The starting design is a nanobody (VHH) of 117 residues, set against a MarR family transcriptional regulator from Sphingomonadales, possibly just one domain of it.

Target sequence: MNGDRLDQWTDKLVRYVRSGLPDLTNRQMAMVLLIYRTDGPHTVRGMAKVLAVTKPVVTRALTTLCKLGLARREIDTADRRSLYIRPTEAGTAFLRDLDSMTSPLPNGGSARLAIGSDGKSRS

Starting nanobody: QVQLQESGGGLVQPGGSLRLSCAASGFISSIAYMRWYRQAPGEEREFVAFIMLPGDFTNYADSVKGRFTISRDNGKNTLYLQMNSLKPEDTAVYFCVATSSGGGDSWGQGTQVTVSS

In silico complex, binder last:
Amino acid sequence: MNGDRLDQWTDKLVRYVRSGLPDLTNRQMAMVLLIYRTDGPHTVRGMAKVLAVTKPVVTRALTTLCKLGLARREIDTADRRSLYIRPTEAGTAFLRDLDSMTSPLPNGGSARLAIGSDGKSRS
Amino acid sequence: QVQLQESGGGLVQPGGSLRLSCAASGFISSIAYMRWYRQAPGEEREFVAFIMLPGDFTNYADSVKGRFTISRDNGKNTLYLQMNSLKPEDTAVYFCVATSSGGGDSWGQGTQVTVSS
Repeated sequence: MNGDRLDQWTDKLVRYVRSGLPDLTNRQMAMVLLIYRTDGPHTVRGMAKVLAVTKPVVTRALTTLCKLGLARREIDTADRRSLYIRPTEAGTAFLRDLDSMTSPLPNGGSARLAIGSDGKSRS
Repeated sequence: QVQLQESGGGLVQPGGSLRLSCAASGFISSIAYMRWYRQAPGEEREFVAFIMLPGDFTNYADSVKGRFTISRDNGKNTLYLQMNSLKPEDTAVYFCVATSSGGGDSWGQGTQVTVSS
């Protein structure tokens, strides 16, 4: 089963690269997943802690994600908390599209199903 | 739901140009991004071009970079693919695809492009 999970990751990544979607770095992808899949509030400082990188590294990655439309900054100068990182509709579509780029696992505990070379790309 | 209608395909000589159009209707406000794909006889469908909506990010397959340009008309809900310097290997059925923020892809019926010497 461990080989099946890596095989599925391989298929997903190949489909992702071939999809034309923005080709995110691992850091950028991790940030997207954190923004959309974990409870907020999300901040540059919080992301820096989770990723064990500096705040400027997070800020540069966030700037790229915002330019791509995969994240947005929410600034509340009245709250003295200066910046939150928020999801977007495009980011939701991006992750759903990415999620659909994997083959279903074989039926529970049965023999593995071969992934067909025709690779159905839509759900 | 989103409906897509492609047009602009045809027969062209090598080195020529074509402009494909993809008209979108229905719940078009839900579209997050759009793509062009193509499929040659006996081959798998391949990615050609991508555009994020809104915004300015675009991306292209290496085989078409510098020759093809994806764009859209803000007022007409229409996606375009300008194809210049066409080669015989560009011969394929070209499909327009829209991906909605609510999930799921909508595909057009395809338009045939034939580049023959």

All structures and binding effects described here are computed, not measured. Residues are numbered sequentially along each chain rather than by an antibody scheme.

The binder's CDR1 meets a target helix: Ala32 rests on target Ala90, Tyr33 lies against target Leu21, Ala93, Phe94 and Asp97, and Arg35 forms a salt bridge with that aspartate. Phe50, Met52 and Phe57 of CDR2 gather around target Pro22, in a loop. From the framework, Phe47 covers target Ser19 and Gly20, and Glu44 pairs with target Arg18. CDR3 reaches target Glu89 and Arg96, with its Asp105 near target Asp97.

## Trial 1

Does F50H+S101K hurt or help binding to the target?

Prediction: It hurts badly. In the starting design, binder Phe50 covers target Gly20, Leu21 and Pro22, while Ser101 touches target Glu89. The variant cannot be placed reliably, so its contacts are unknown. A more polar histidine may suit that greasy loop poorly, but the lysine could also be responsible.

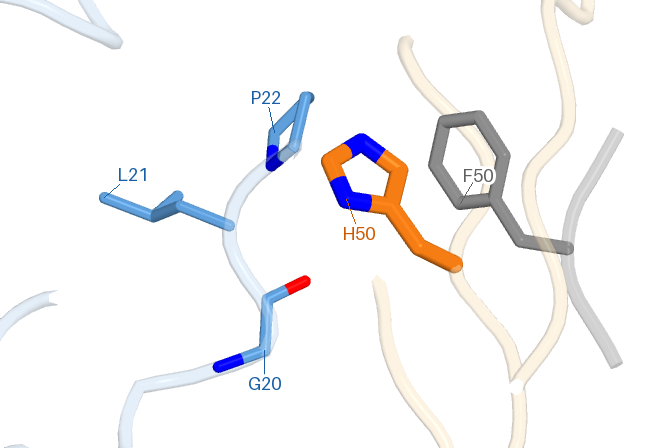
F50H beside target Gly20, Leu21 and Pro22, with the old side chain gray, the new one orange and target residues blue. The close-ups each come from a single predicted structure, whose polar contacts are dashed; only those that persist from model to model count as bonds in the text.

## Trial 2

Is G55T+D105N harmful or helpful to the complex?

Prediction: Helpful. In CDR3, Asp105 holds a negative charge near target Asp97, whereas neutral Asn105 donates a hydrogen bond to it. In CDR2, Gly55 has no steady contact, and Thr55 brushes the target from Cys66 to Gly69. Trading repulsion for a hydrogen bond is a plausible explanation, though neither change is tested alone. This variant becomes the working design.

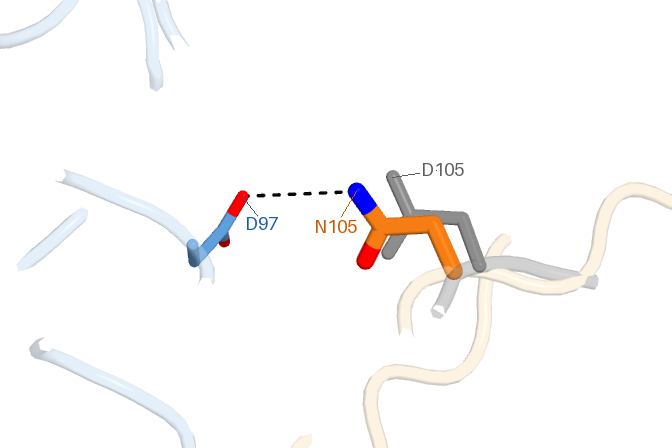
D105N beside target Asp97.

## Trial 3

How would you describe the impact of F50Y+S100T on binding?

Prediction: Strongly negative, most likely. Binder Tyr50 keeps phenylalanine's contact with target Pro22 but loses Leu21. Thr100 in CDR3 only grazes target Ala93, as serine does. Despite gains elsewhere, binder Ala32 and Met52 leave target Ala90, and Tyr33 loses its hydrogen bond to the target's Ala93 backbone. The added hydroxyl may fit poorly against the nonpolar loop.

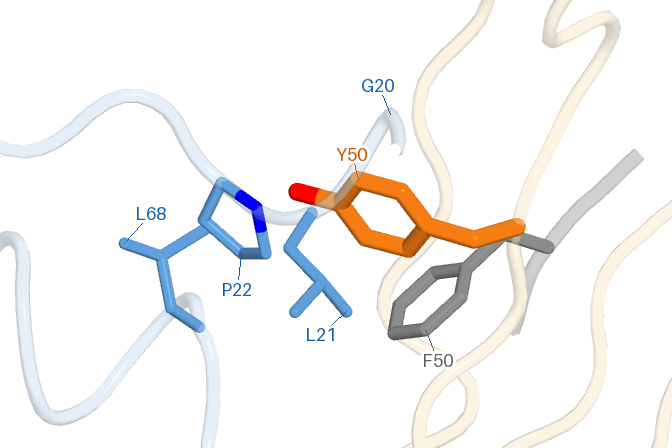
F50Y with target Gly20, Leu21, Pro22 and Leu68.

## Trial 4

What happens to binding in the Y33G+S100Y variant?

Prediction: It likely drops sharply. Binder Tyr33 lies against target Leu21 and Phe94 and hydrogen-bonds to Asp97 and the Ala93 backbone. Glycine has no side chain to do either job, and Tyr100 finds no steady partner. The binder shifts, suggesting that a ring in CDR3 does not replace the one removed from CDR1.

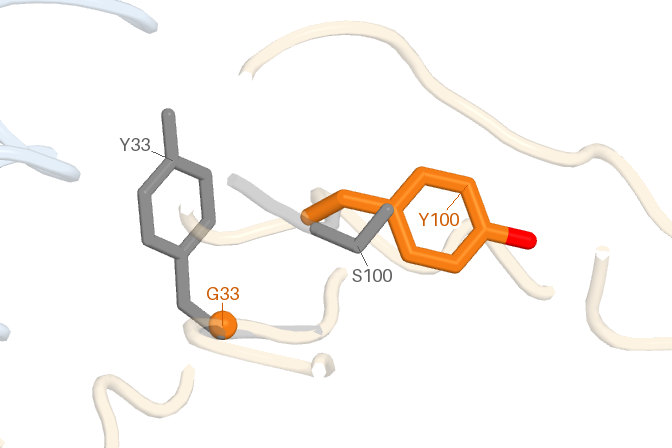
Y33G+S100Y, with the old binder laid onto the new pose and no target residue near enough to draw.

## Trial 5

After Y33V+F50N, how well does this binder bind?

Prediction: Probably far less well than the working design. Both replaced rings touch target Leu21, and no dependable pose emerges without them. Valine is short and cannot hydrogen-bond to target Asp97, while asparagine offers little nonpolar surface to target Pro22. Either loss could matter.

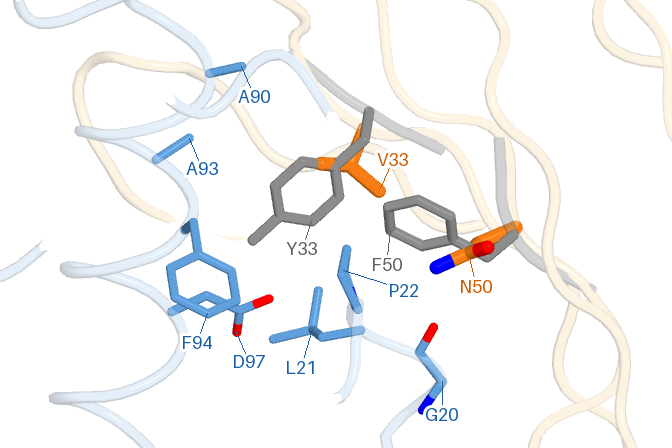
Y33V+F50N laid onto the earlier pose, with target Gly20, Leu21, Pro22, Ala90, Ala93, Phe94 and Asp97.

## Trial 6

With T99K+S101R, is binding tightened or loosened?

Prediction: Much loosened, by the look of it. In CDR3, Lys99 keeps threonine's contact with target Asp97 and adds Ala93. Arg101 forms a salt bridge with target Glu89 but gives up serine's contact with Thr92. Binder Tyr33 also loses its bond to the target's Ala93 backbone. Positive charges look well matched to these acids, and the contacts do not readily explain so large a decline.

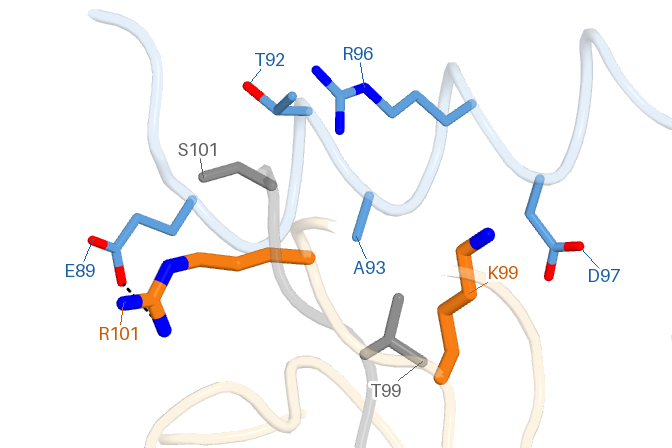
T99K+S101R with target Glu89, Thr92, Ala93, Arg96 and Asp97.

## Trial 7

Does M52Y+G102E hurt or help binding?

Prediction: It hurts a great deal. Binder Tyr52 keeps methionine's contacts with target Leu68 and Ala90 and hydrogen-bonds to the Gly69 backbone. Glu102 bonds to target Arg96 through its own backbone, without forming a salt bridge. However, binder Phe57 leaves target Pro22, and Tyr33 and Asn59 lose their bonds to the target backbone. The bulkier side chains may gain contacts at their neighbors' expense.

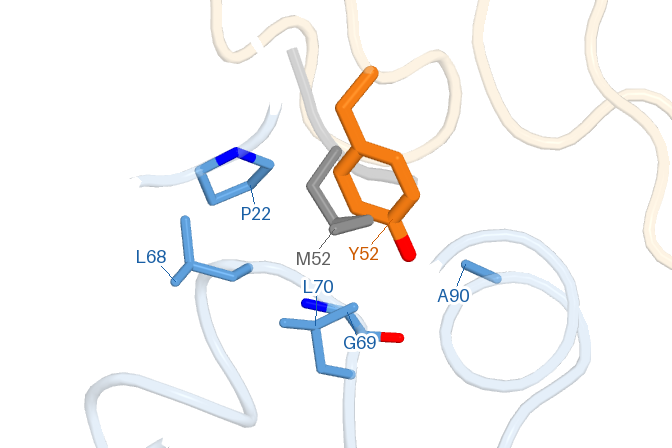
M52Y with target Pro22, Leu68, Gly69, Leu70 and Ala90.

## Trial 8

Is Y33K+L53I harmful or helpful to the complex?

Prediction: Very harmful. The model finds no trustworthy placement. Binder Leu53 in CDR2 has no steady target contact to lose, so suspicion falls mainly on Lys33. Lysine could in principle pair with target Asp97, but its flexible, charged chain seems a poor substitute for a ring beside target Leu21 and Phe94.

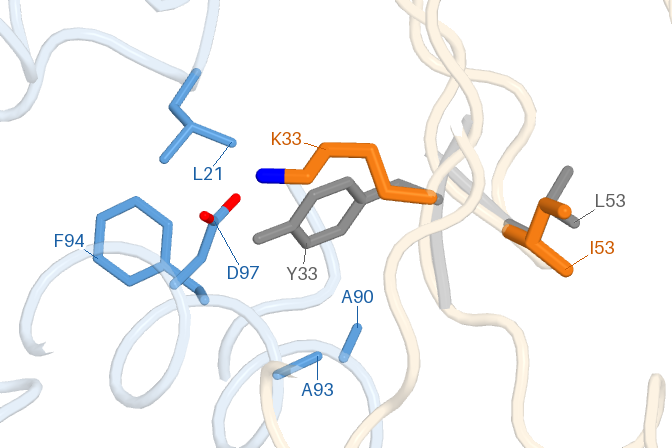
Y33K+L53I laid onto the earlier pose, with target Leu21, Ala90, Ala93, Phe94 and Asp97.

## Trial 9

How would you describe the impact of Y33Q+S100G on binding?

Prediction: Heavily negative, most likely. Binder Gln33 only skims the patch that tyrosine fills and makes neither of its hydrogen bonds. Gly100 stays in faint contact with target Ala93, and framework Tyr37 loses a bond to the target's Ser19 backbone. Glutamine apparently has the reach for this site but lacks the broad face.

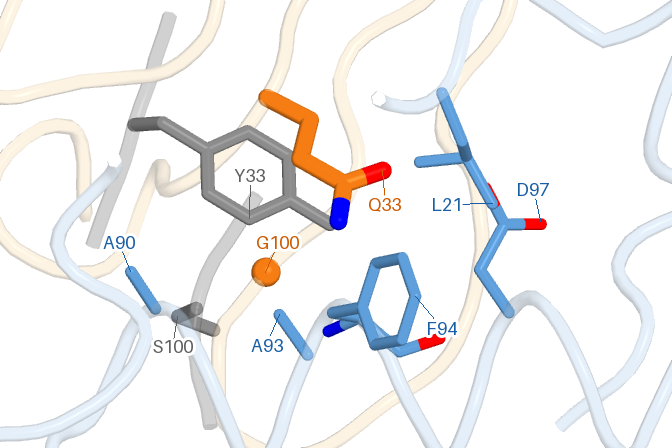
Y33Q+S100G with target Leu21, Ala90, Ala93, Phe94 and Asp97.

## Trial 10

What happens to binding in the S29Y+F50V variant?

Prediction: It likely goes down. Binder Val50 loses phenylalanine's hold on target Leu21 and Pro22 and just brushes Gly20, while Met52 moves from target Ala90 to Pro22. In CDR1, Tyr29 adds a glancing contact with target Glu89 where serine has nothing steady. Valine is nonpolar but probably too short to cover the loop.

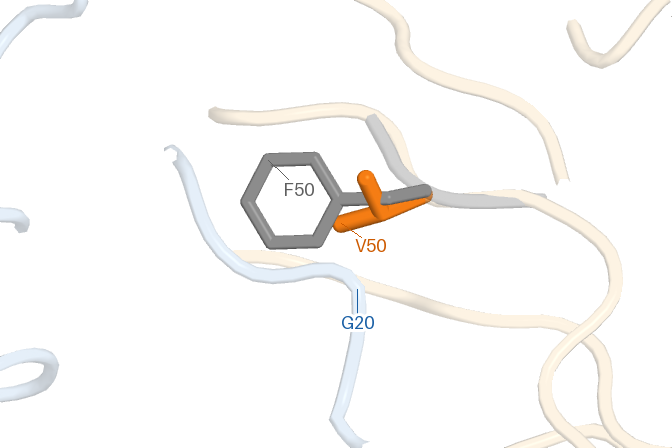
F50V near target Gly20, with the old binder laid onto the new pose.

## Trial 11

After I28T+A32V, how well does this binder bind?

Prediction: Probably better than before. Both changes lie in CDR1. Val32 keeps alanine's contact with target Ala90 and extends to Glu89, while position 28 has no steady target contact as either residue. A slightly larger side chain filling space against the helix is the visible explanation, although Thr28 could contribute indirectly. Both changes join the working design.

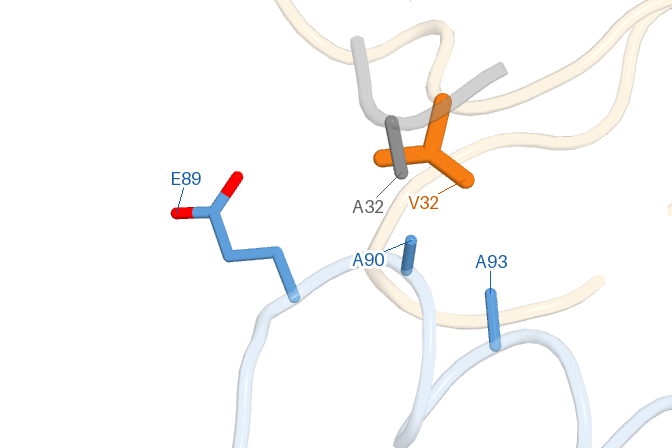
A32V with target Glu89, Ala90 and Ala93.

## Trial 12

With R35T+G102D, is binding tightened or loosened?

Prediction: Greatly loosened, it appears. Binder Arg35 links two parts of the target, through a salt bridge to Asp97 and a hydrogen bond to the Ser19 backbone. Short, neutral threonine reaches neither. Asp102 merely grazes target Arg96, losing the backbone bond that Gly102 makes in the working design, and the binder shifts. Both losses may count.

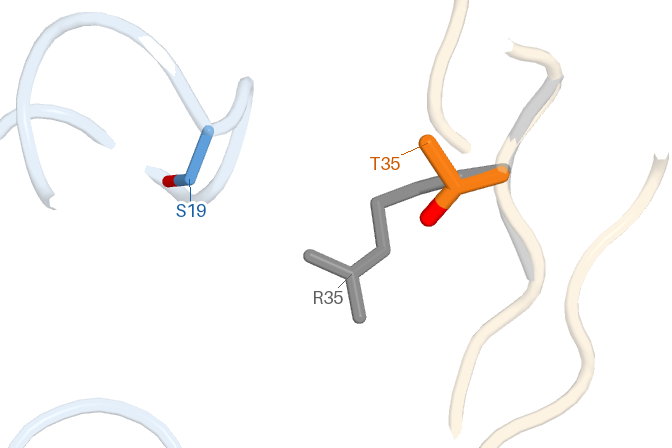
R35T near target Ser19, with the old binder laid onto the new pose.

## Trial 13

Does Y33F+F50Q hurt or help binding?

Prediction: It hurts severely, leaving the binder's position uncertain. Phe33 retains a ring but lacks the hydroxyl for bonding to target Asp97. Gln50 puts a polar amide where a ring covers target Leu21 and Pro22. Because the changes come together, this does not show that the hydroxyl is essential.

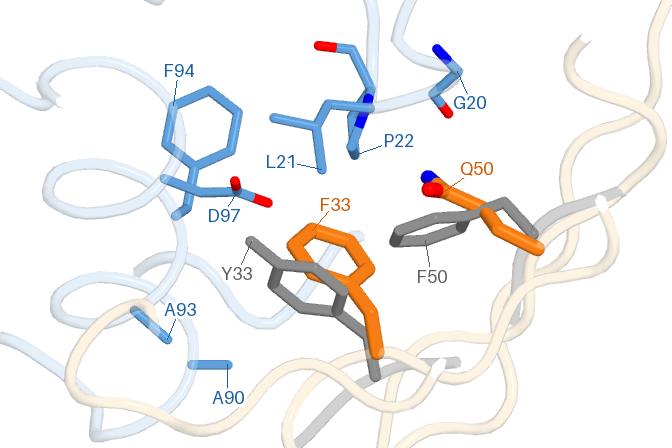
Y33F+F50Q laid onto the earlier pose, with target Gly20, Leu21, Pro22, Ala90, Ala93, Phe94 and Asp97.

## Trial 14

Is Y33E+G102A harmful or helpful to the complex?

Prediction: Highly harmful, with no credible pose to inspect. Binder Glu33 would bring a negative charge beside target Asp97 and remove the ring from target Leu21 and Phe94. Ala102 might also restrict the CDR3 backbone where glycine bonds to target Arg96.

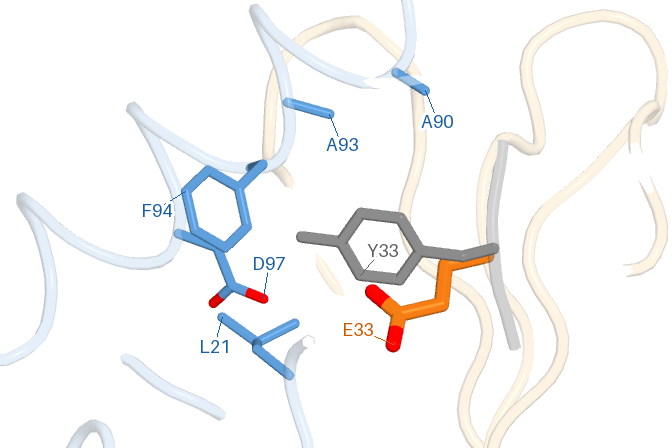
Y33E laid onto the earlier pose, with target Leu21, Ala90, Ala93, Phe94 and Asp97.

## Trial 15

How would you describe the impact of R35E+T55Q on binding?

Prediction: Sharply negative, most likely, and the variant has no reliable placement. Binder Glu35 reverses the charge that pairs with target Asp97, presumably turning attraction into repulsion. Thr55 hydrogen-bonds to the target's Lys67 backbone in the working design, and the longer glutamine may not preserve that geometry.

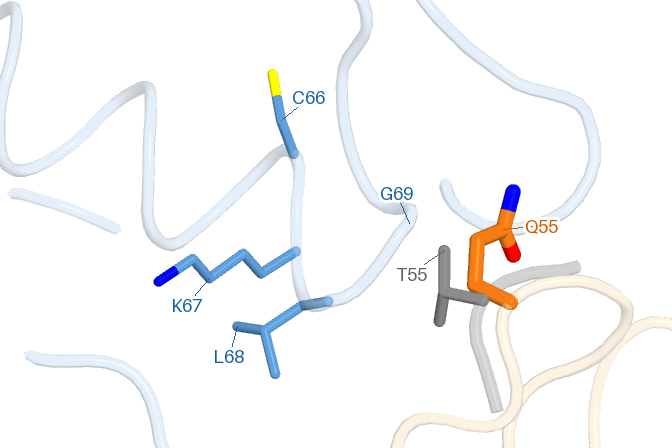
T55Q laid onto the earlier pose, with target Cys66, Lys67, Leu68 and Gly69.

## Trial 16

What happens to binding in the Y33W+M52V variant?

Prediction: It likely falls steeply. Binder Trp33 keeps target Leu21 and Phe94 and spreads to Pro22, Leu70 and Ala90, but loses Ala93 and the hydrogen bond to Asp97. Val52 retains target Leu68 without reaching Ala90 as methionine does. The wider nonpolar contact seemingly fails to repay these losses.

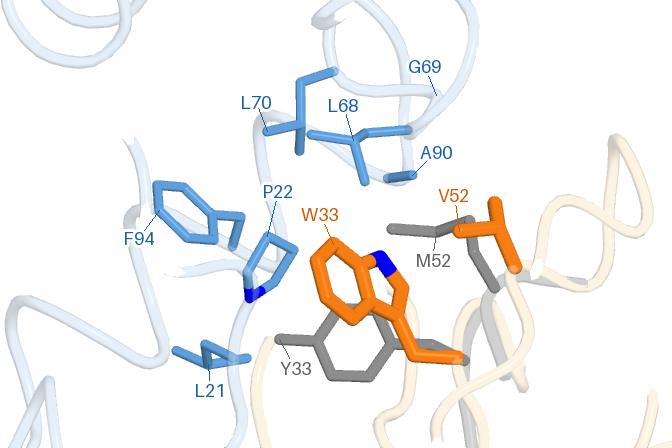
Y33W+M52V with target Leu21, Pro22, Leu68, Gly69, Leu70, Ala90 and Phe94.

## The final design

The best design comes from trial 11 and carries I28T+A32V+G55T+D105N. It is predicted to bind far better than the start, with a confidently modelled interface.

Final nanobody: QVQLQESGGGLVQPGGSLRLSCAASGFTSSIVYMRWYRQAPGEEREFVAFIMLPTDFTNYADSVKGRFTISRDNGKNTLYLQMNSLKPEDTAVYFCVATSSGGGNSWGQGTQVTVSS

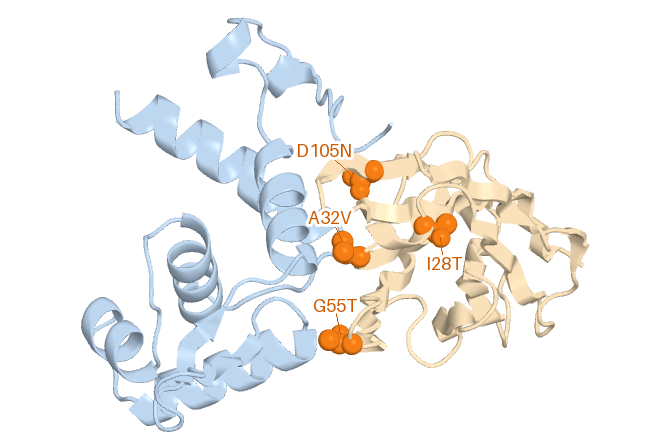
The whole final complex, with the target pale blue, the binder pale orange and side chains that differ from the start as orange spheres.

## What this target wants

Since every trial pairs its changes, preferences at single positions are inferences. The predictions favor an aromatic core: binder Tyr33 against target Leu21, Ala93 and Phe94, Phe50 over target Leu21 and Pro22, and Phe57 and flexible Met52 beside target Leu68. Around target Asp97, they favor hydrogen-bond donors and a well-placed positive charge, supplied by binder Tyr33, Asn105 and Arg35.

At the edges, they favor modest side chains: binder Val32 against target Glu89 and Ala90, Thr55 at the target's Lys67 backbone, and Ser101 and Gly102 near target Glu89 and Arg96. Framework Tyr37, Glu44 and Phe47, never varied, meet the target from Arg18 to Gly20.

The predictions weigh against replacing binder Tyr33 or Phe50, even with other aromatics, against removing Arg35, and against placing acids near target Asp97. Long, charged side chains in CDR3 also appear only in variants that fare poorly, even when a new salt bridge forms.